The target is UreD from Alcanivorax borkumensis, an accessory protein that helps urease mature. The site is an exposed stretch of beta strand and the loops beside it.

Target sequence: MSVEKPVAAGRQNSKATGRHKGWQAKLHMQLECAITGRGMKTVMAELHHYGPLRVQRPFYPEQDTAHIYLLHPPGGVVGGDGLDISITASSQAHGLLTTPGATKFYRSAGQTAHVSQTLTVQAGGTLEWFPQENIFFPGARVQMDTRIDLHGDAHFMGWEISCLGRPVNSEVFHEGKIDARFRISRDRKPLLIERLKVDQPSHLNAASGLRNFPMQAIFVATGSNEELLEQARECIEKQATDMPCGLTLIDDILVMRVLGTRCEKIQALMLPVWQLLRQATLNKPAVIPRIWNT

The starting minibinder, 80 residues long: SKYLELIIEDGDNRNRVYFDEEVMKKGGVNPAESSYEVSSKEVILSFLEKALKDIDPKALKSLKSAVRKSDGKVRLRLRD

Structure prediction before any mutation:
Amino acid sequence: MSVEKPVAAGRQNSKATGRHKGWQAKLHMQLECAITGRGMKTVMAELHHYGPLRVQRPFYPEQDTAHIYLLHPPGGVVGGDGLDISITASSQAHGLLTTPGATKFYRSAGQTAHVSQTLTVQAGGTLEWFPQENIFFPGARVQMDTRIDLHGDAHFMGWEISCLGRPVNSEVFHEGKIDARFRISRDRKPLLIERLKVDQPSHLNAASGLRNFPMQAIFVATGSNEELLEQARECIEKQATDMPCGLTLIDDILVMRVLGTRCEKIQALMLPVWQLLRQATLNKPAVIPRIWNT
Amino acid sequence: SKYLELIIEDGDNRNRVYFDEEVMKKGGVNPAESSYEVSSKEVILSFLEKALKDIDPKALKSLKSAVRKSDGKVRLRLRD
């Protein structure tokens, strides 16, 4: 079984040969702590990338935490494209990563787009991962793997939001294949394994999965406990939402799952839980990225 | 400009922290040196105590613990 190798140093579109080879993008980012006479600041100590992926310069709306925008390819992702993101937060580093807009996965002519996101947090480090939603157009073929590798007392908070079809256009994901995995381990021990797999219409209806909702979200936060789980449930109850929502605790990880139809409503439901847990586990108030309101 | 780089390795974990010239001086390391590198836990713990006690006591506690727990390489070196 031969796999077509990615094209290094960017994407090649070989229309002249009658073959389509997707672009390849790689990003390696290392976040490290710099301690100055004026205090602590997280810096982007290493950044290596190629292909159609950009990273904006870090900014510091809360002084020490680095806020970083990842700019996914503006033309979206098609079959045959590859995206490989590797981000590491070192001891004492604290990064918050987000995207300014949704990532779009277009109809495939037969090839699969591959997305690999590896988020490593060293002992004493903190990483927050809040990308905007992934939109899977009907006919998209995508294999996505998100791995969160924690060491020691590392902290992680983040979400993954998936939208099947374009519900604002009454567009249903009636064809295509999605296999998206979301995994957390600590010290190489698996703690959470989640999978969104849709490769036939019956997978959209399944009671254990999407239950005919076009959107699914998972939010996770380490450093939680039963008391915080109860507080988070009370927070959700006060919102009186009609979206199916469940909260559980696995080890020290609070896990919140939401099904819905609109991204902004899902984010609005998860946001107060993030604010609660950020204050409780990091002793820092949440600073909402301004680009989430554009 | 010159800075110190602290590297702490423990199994598969690798942690780096940087200290600017002001912190370096507080810890007793002269930025004018042409080179500086130490791998002694005792020396590194002493540096951390002097450099951080008045700047960031929380980071001091965390870094001392990481250095003490390390079963691999620790290294404090001058970089440009």
């Amino acid at each position: 079984m031969s796999v077509e190798k990615p094209v290094a140093a960017g994407r090649q579109n070989s229309k002249a040969t009658g073959r389509h080879k997707g672009w390849q993008a790689k990003l390696h980012m290392q976040l490290e702590c710099a301690i100055t006479g004026r205090g602590m600041k997280t810096v982007m100590a290493e950044l290596h990338h190629y292909g159609p992926l950009r990273v904006q310069r870090p900014f510091y709306p809360e002084q020490d935490t680095a806020h970083i925008y990842l700019l996914h390819p503006p033309g979206g992702v098609v079959g045959g494209d590859g995206l490989d993101i590797s981000i590491t937060a070192s001891s004492q580093a604290h990064g918050l990563l987000t995207t300014p807009g949704a990532t779009k996965f277009y109809r495939s002519a037969g090839q699969t787009a591959h997305v690999s996101q590896t988020l490593t947090v060293q002992a004493g480090g903190t990483l927050e991962w809040f990308p905007q939603e992934n939109i899977f157009f009907p006919g998209a073929r995508v294999q996505m793997d998100t791995r969160i590798d924690l060491h020691g007392d590392a902290h992680f908070m983040g979400w993954e939001i998936s939208c099947l079809g374009r519900p604002v256009n009454s567009e249903v994901f009636h064809e295509g294949k999605i296999d998206a995995r979301f995994r957390i381990s600590r010290d190489r021990k698996p703690l959470l394994i989640e999978r969104l797999k849709v490769d036939q219409p019956s997978h959209l209806n399944a009671a254990s999965g999407l239950r005919n909702f076009p959107m699914q979200a998972i939010f996770v936060a380490t450093g939680s406990n039963e008391e915080l789980l109860e507080q988070a449930r009370e927070c959700i109850e006060k919102q009186a939402t009609d979206m199916p929502c469940g909260l559980t605790l696995i080890d020290d990880i609070l896990v919140m799952r939401v099904l819905g139809t609109r991204c902004e409503k899902i984010q609005a439901l998860m946001l107060p839980v993030w604010q609660l847990l950020r204050q409780a586990t990091l002793n820092k108030p949440a600073v909402i990225p301004r680009i989430w309101n554009t | 400009s010159k800075y110190l780089e602290l590297i702490i390795e423990d199994g598969d974990n690798r942690n780096r922290v940087y200290f600017d010239e002001e912190v370096m001086k507080k810890g007793g390391v002269n930025p004018a040196e042409s080179s500086y590198e130490v791998s002694s836990k005792e020396v590194i713990l002493s540096f951390l105590e002097k450099a951080l006690k008045d700047i960031d006591p929380k980071a001091l506690k965390s870094l001392k613990s990481a250095v003490r727990k390390s079963d691999g390489k620790v290294r404090l070196r001058l970089r440009d």

The binder lays its second strand along the target's, with backbone hydrogen bonds to target C33 and I35, and also reaches the target loops carrying S91, Q92 and Q122. Each candidate is compared with the parent, the best design up to that point. All structures and binding effects here are computed, and none has been tested by experiment.

## Candidate 1: R16Y, V17A, F19Y

These three changes to the binder's second strand give a predicted loss. In the parent, R16 forms salt bridges with target E32 and E46, V17 rests against C33 and I35, and F19 also meets I35. The candidate has no reliable pose, and no single change can be blamed.

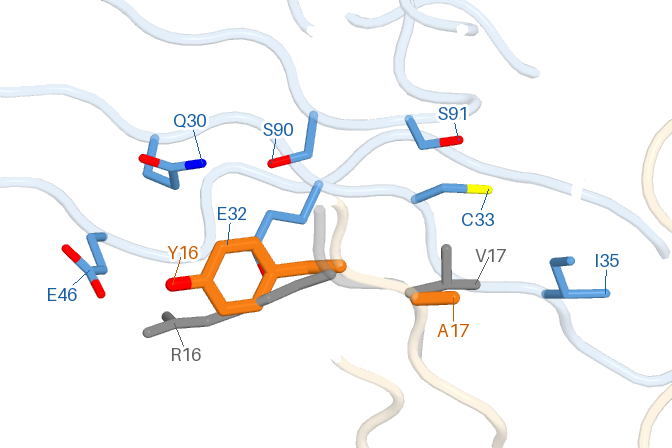
R16Y and V17A overlaid on the parent's pose near target E32, I35 and E46, with old side chains gray, new ones orange and target residues blue. The close-ups each come from a single predicted structure, whose polar contacts are dashed; the text follows the consensus of the predictions, so the two can differ.

## Candidate 2: L63M

L63M, in the third helix, leaves predicted binding about the same. Methionine keeps leucine's contact with target Q92 and also reaches I35, to no clear benefit. The parent stays.

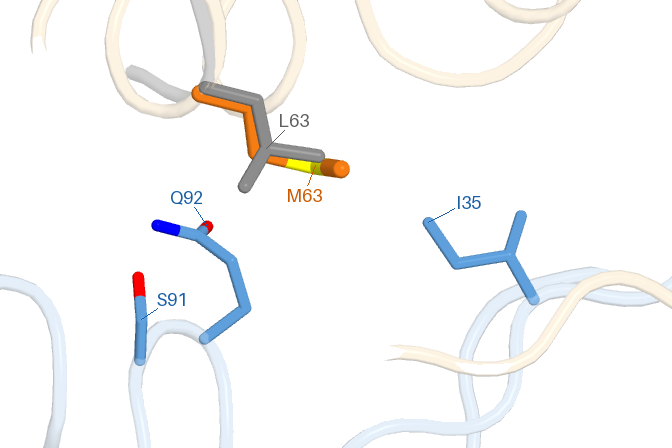
L63M beside target I35 and Q92.

## Candidate 3: R16D, V17Q, L63N

With R16D, V17Q and L63N, predicted binding is weaker. No dependable pose emerges. Aspartate near target E32 and E46 may be repelled, while the other changes put polar amides where hydrophobic side chains met C33, I35 and Q92.

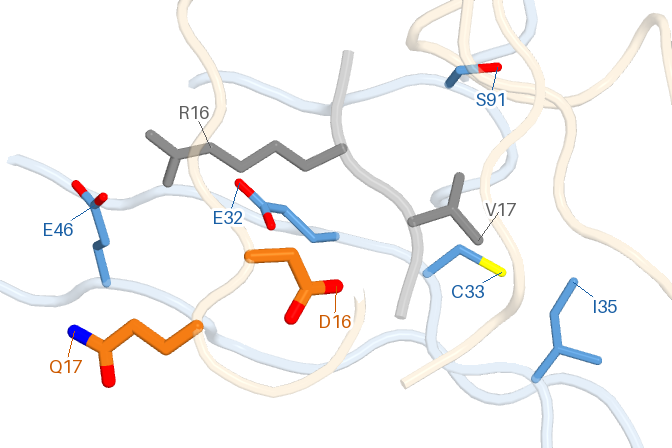
V17Q and R16D overlaid on the parent's pose near target E32, I35 and E46.

## Candidate 4: N15E

N15E, in the second strand, is computed to be unfavorable. Asparagine hydrogen-bonds to the backbone of target S91 and nestles against Q122. With glutamate the pose becomes uncertain, perhaps because a longer, charged side chain fits poorly between these loops.

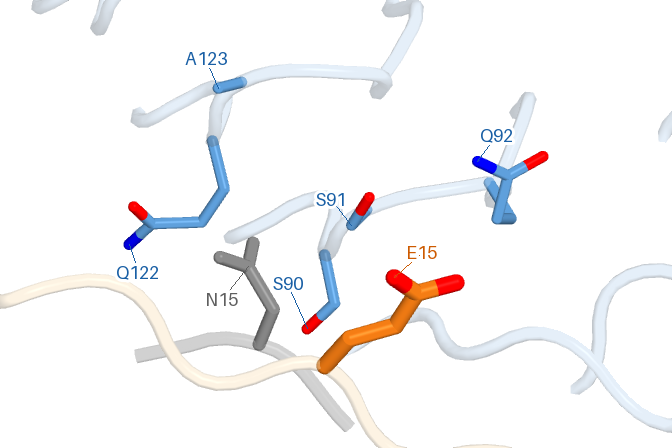
N15E near target S91, Q122 and A123.

## Candidate 5: I55T

Predicted binding holds steady with I55T in the second helix. Isoleucine only grazes target I35, T36 and G37, and threonine only T36, so there seems little to lose. The change is not kept.

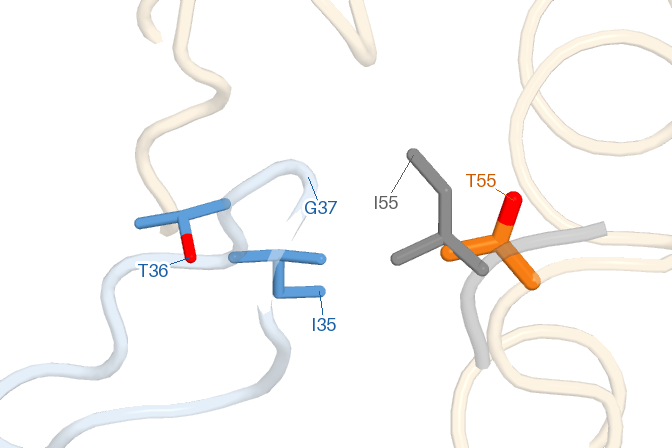
I55T near target I35, T36 and G37.

## Candidate 6: F19L

F19L is computed to be neutral. Leucine sits against target I35 as phenylalanine does, suggesting that the ring is dispensable. Binder D12 loses its salt bridge to target R188 without evident cost, and the parent stands.

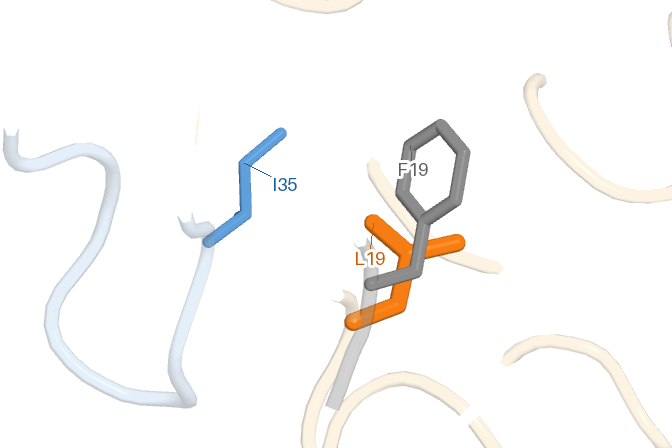
F19L beside target I35.

## Candidate 7: V23T, L63A

V23T with L63A makes the binder less likely to bind, by the model. In the parent, V23 of the first helix covers target I35 and T36, and L63 meets Q92. The pair reduces hydrophobic surface at both spots, which may be why no convincing pose is found.

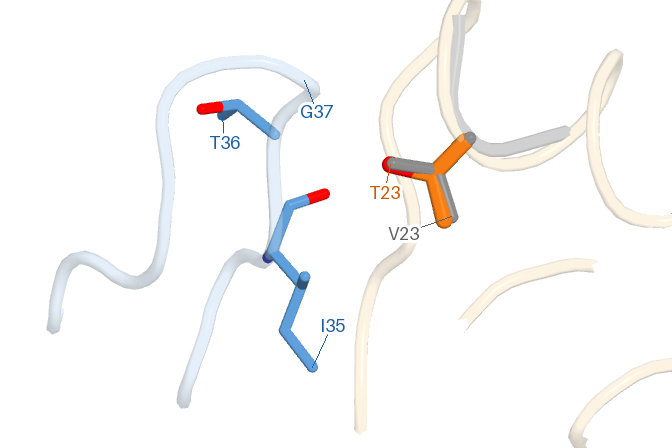
V23T overlaid on the parent's pose near target I35, T36 and G37.

## Candidate 8: N13S, A59V

N13S and A59V together bring a large predicted gain. In the second strand, serine trades asparagine's packing against target Q122 and H151 for a hydrogen bond to Q122. In the third helix, alanine only brushes I35 and Q92, whereas the larger valine settles against M40 and Q92. Either or both could be responsible. This becomes the parent.

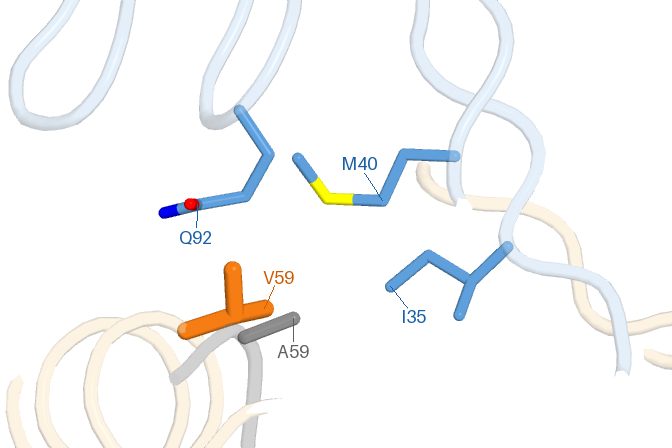
A59V among target I35, M40 and Q92.

## Candidate 9: E5Q

E5Q, in the first strand, weakens predicted binding. Neither glutamate nor glutamine touches the target consistently, so the contacts offer no explanation.

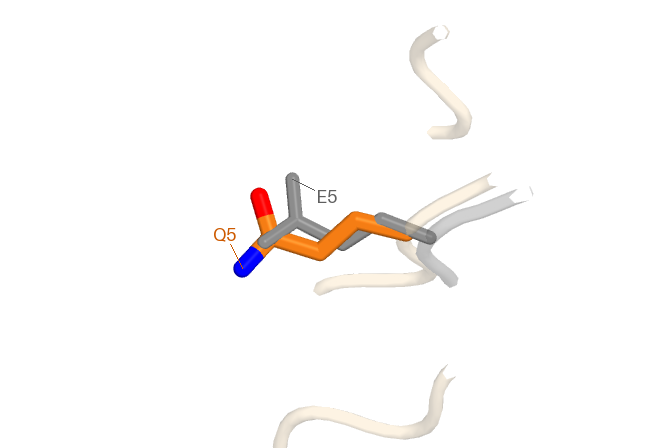
E5Q, with no target residue close enough to draw.

## Candidate 10: S13A, F19M, L63F

The combination of S13A, F19M and L63F gives a large predicted loss. Alanine cannot make serine's hydrogen bond to target Q122. M19 still meets I35, and F63 adds C33 and I35 to its Q92 contact. Meanwhile binder V59 loses Q92, and D20 loses its bond to the G37 backbone. The missing hydroxyl and crowding by the new ring are both plausible causes.

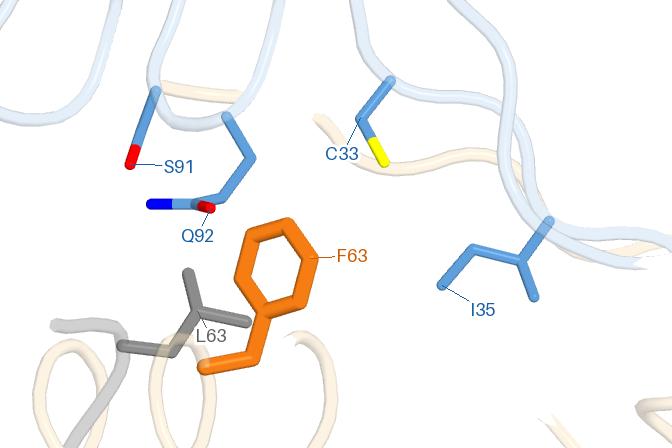
L63F near target C33, I35 and Q92.

## Candidate 11: E5Q, R14K, Y18R

Predicted binding is stronger with E5Q, R14K and Y18R. Arginine replaces tyrosine's hydrogen bond to target E32 with a salt bridge and preserves the backbone pairing. Q5 now hydrogen-bonds to E32 too, while position 14 stays marginal, shifting from Q30 toward S90 and Q122. Elsewhere, binder N15 gains a bond to the target's A123 backbone and R16 a backbone bond to S90, though D20, L52 and L63 give up contacts.

Since E5Q alone is a predicted loss, any benefit from it seems to depend on its companions. All three changes carry forward.

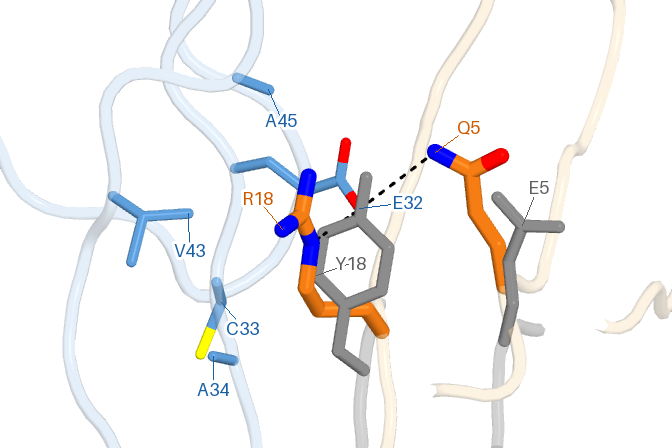
Y18R and E5Q near target E32, A34 and A45.

## Candidate 12: D20E, I55F

D20E plus I55F produces no clear predicted gain or loss. In the loop after the second strand, E20 keeps aspartate's backbone bond to target I35 and its contact with T36. Phenylalanine lies against I35, G39 and M40, where isoleucine hardly reaches the target. More contact need not help, and the parent remains.

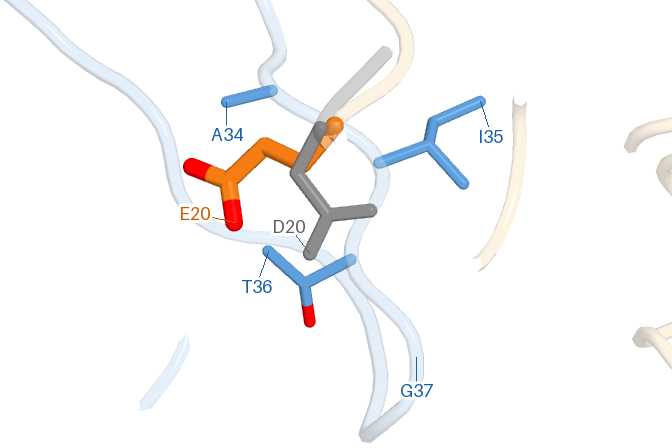
D20E beside target I35 and T36.

## Candidate 13: A66L

A66L, in the third helix, is computed to be favorable. Alanine has no lasting contact with the target, but leucine reaches A123, probably burying a little more nonpolar surface. This is the new parent.

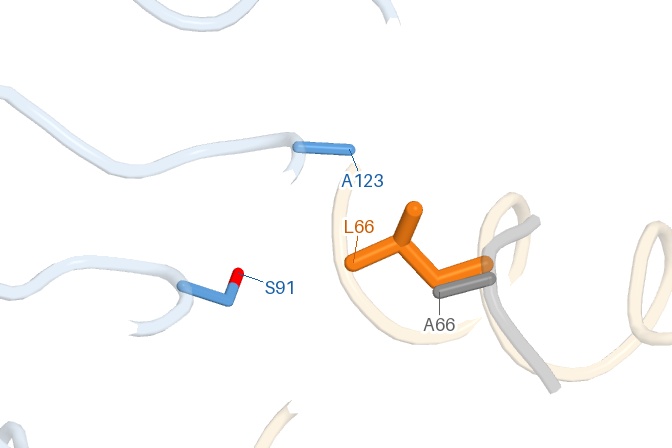
A66L near target S91 and A123.

## Candidate 14: N15R

N15R makes predicted binding much weaker. Arginine still lies against target S91 and Q122 but loses asparagine's hydrogen bonds to the S91 and A123 backbones, and binder L66 loses A123. As with glutamate, a long, charged side chain seems a poor substitute for the compact amide.

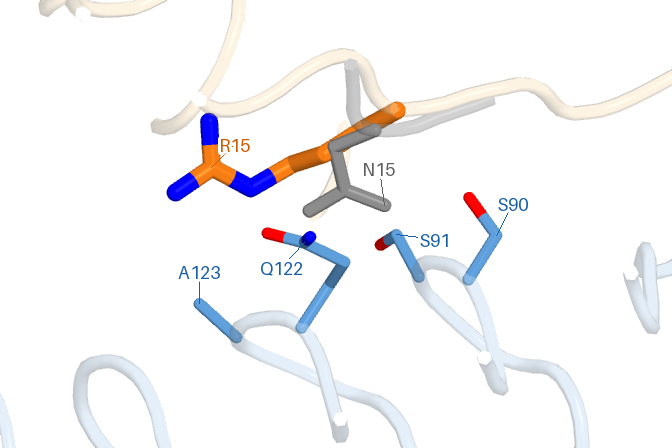
N15R among target S91, Q122 and A123.

## Candidate 15: R16Y

With R16Y alone, the binder is about as likely to bind, by the model. Tyrosine gives up the salt bridges to target E32 and E46 and a hydrogen bond to Q30, but keeps the packing on E32 and the backbone bond to S90. New links from binder D12 to target R188 and from K14 to Q122 may compensate. Arginine stays, though it appears replaceable in this parent.

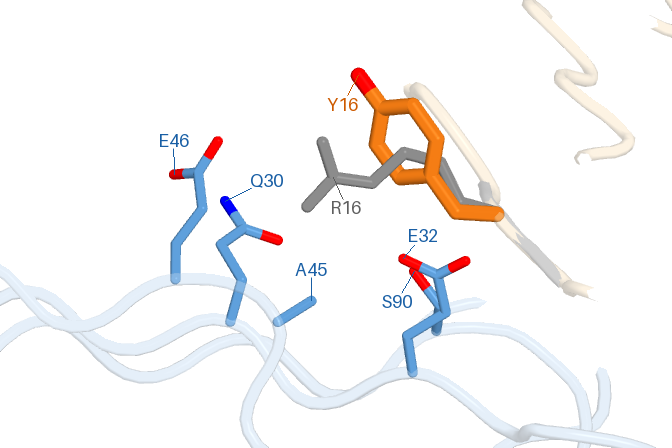
R16Y near target Q30, E32 and E46.

## Candidate 16: Q5M, R16K, R18H

Q5M, R16K and R18H add up to a predicted loss. Methionine loses the hydrogen bond to target E32. Lysine keeps the salt bridge to E46 but drops the one to E32, along with the bonds to Q30 and S90. Histidine offers E32 a hydrogen bond in place of a salt bridge. Loosening all three holds on E32 is a likely cause, although binder N15 also loses its bond to A123.

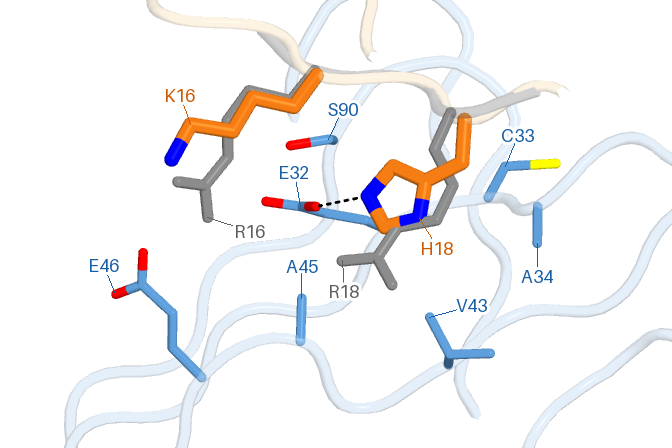
R18H and R16K near target E32, A34 and E46.

## Candidate 17: S39D, R75E, L78I

S39D in a loop, with R75E and L78I in the fourth strand, is computed to be unfavorable. None of these positions holds a contact with the target before or after. Binder L66 loses target A123 and D12 gains a salt bridge to R188, so any effect is presumably indirect.

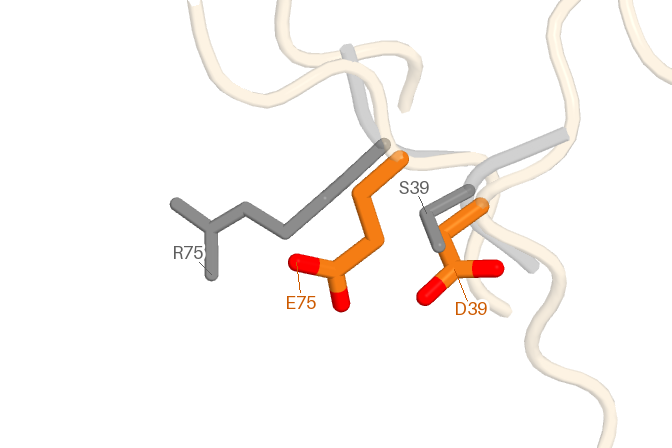
S39D and R75E, with no target residue close enough to draw.

## The resulting design

The best design is candidate 13, which carries E5Q, N13S, R14K, Y18R, A59V and A66L. Its modeled interface is confident, and its predicted binding is much stronger than the starting design's.

Final sequence: SKYLQLIIEDGDSKNRVRFDEEVMKKGGVNPAESSYEVSSKEVILSFLEKALKDIDPKVLKSLKSLVRKSDGKVRLRLRD

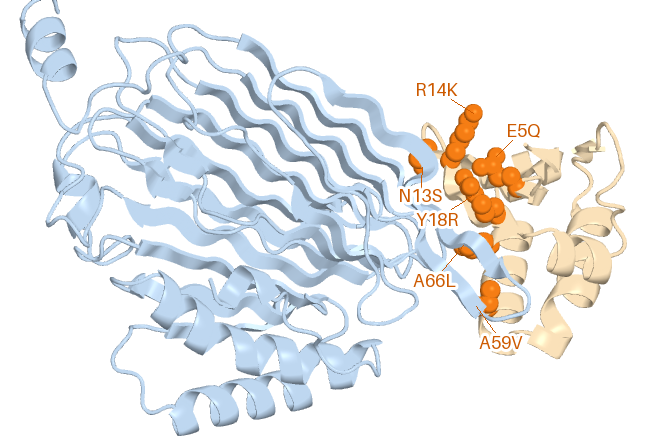
The final complex, with the target pale blue, the binder pale orange and side chains that differ from the start as orange spheres.

## What this target wants

The predictions favor a binder strand paired through positions 18 and 20 with the backbone of target C33 and I35, with hydrophobic side chains at 17, 19 and 23 covering I35. Target E32 appears to suit positive or hydrogen-bonding partners, here R18, Q5 and R16, although tyrosine can stand in at 16.

At the target loops, the predictions favor compact polar residues: asparagine at 15 for the S91 and A123 backbones, and serine at 13 for Q122. The third helix adds aliphatic packing, with V59 against M40 and Q92 and L66 against A123. Of the changes kept, only A66L shows a predicted gain on its own.

The modeled results argue against long, charged residues at 15, against weakening several bonds to E32 at once, and against stripping hydrophobic groups from the face that meets I35 and Q92. Added contact from position 55 or 63 brings no predicted gain in these candidates.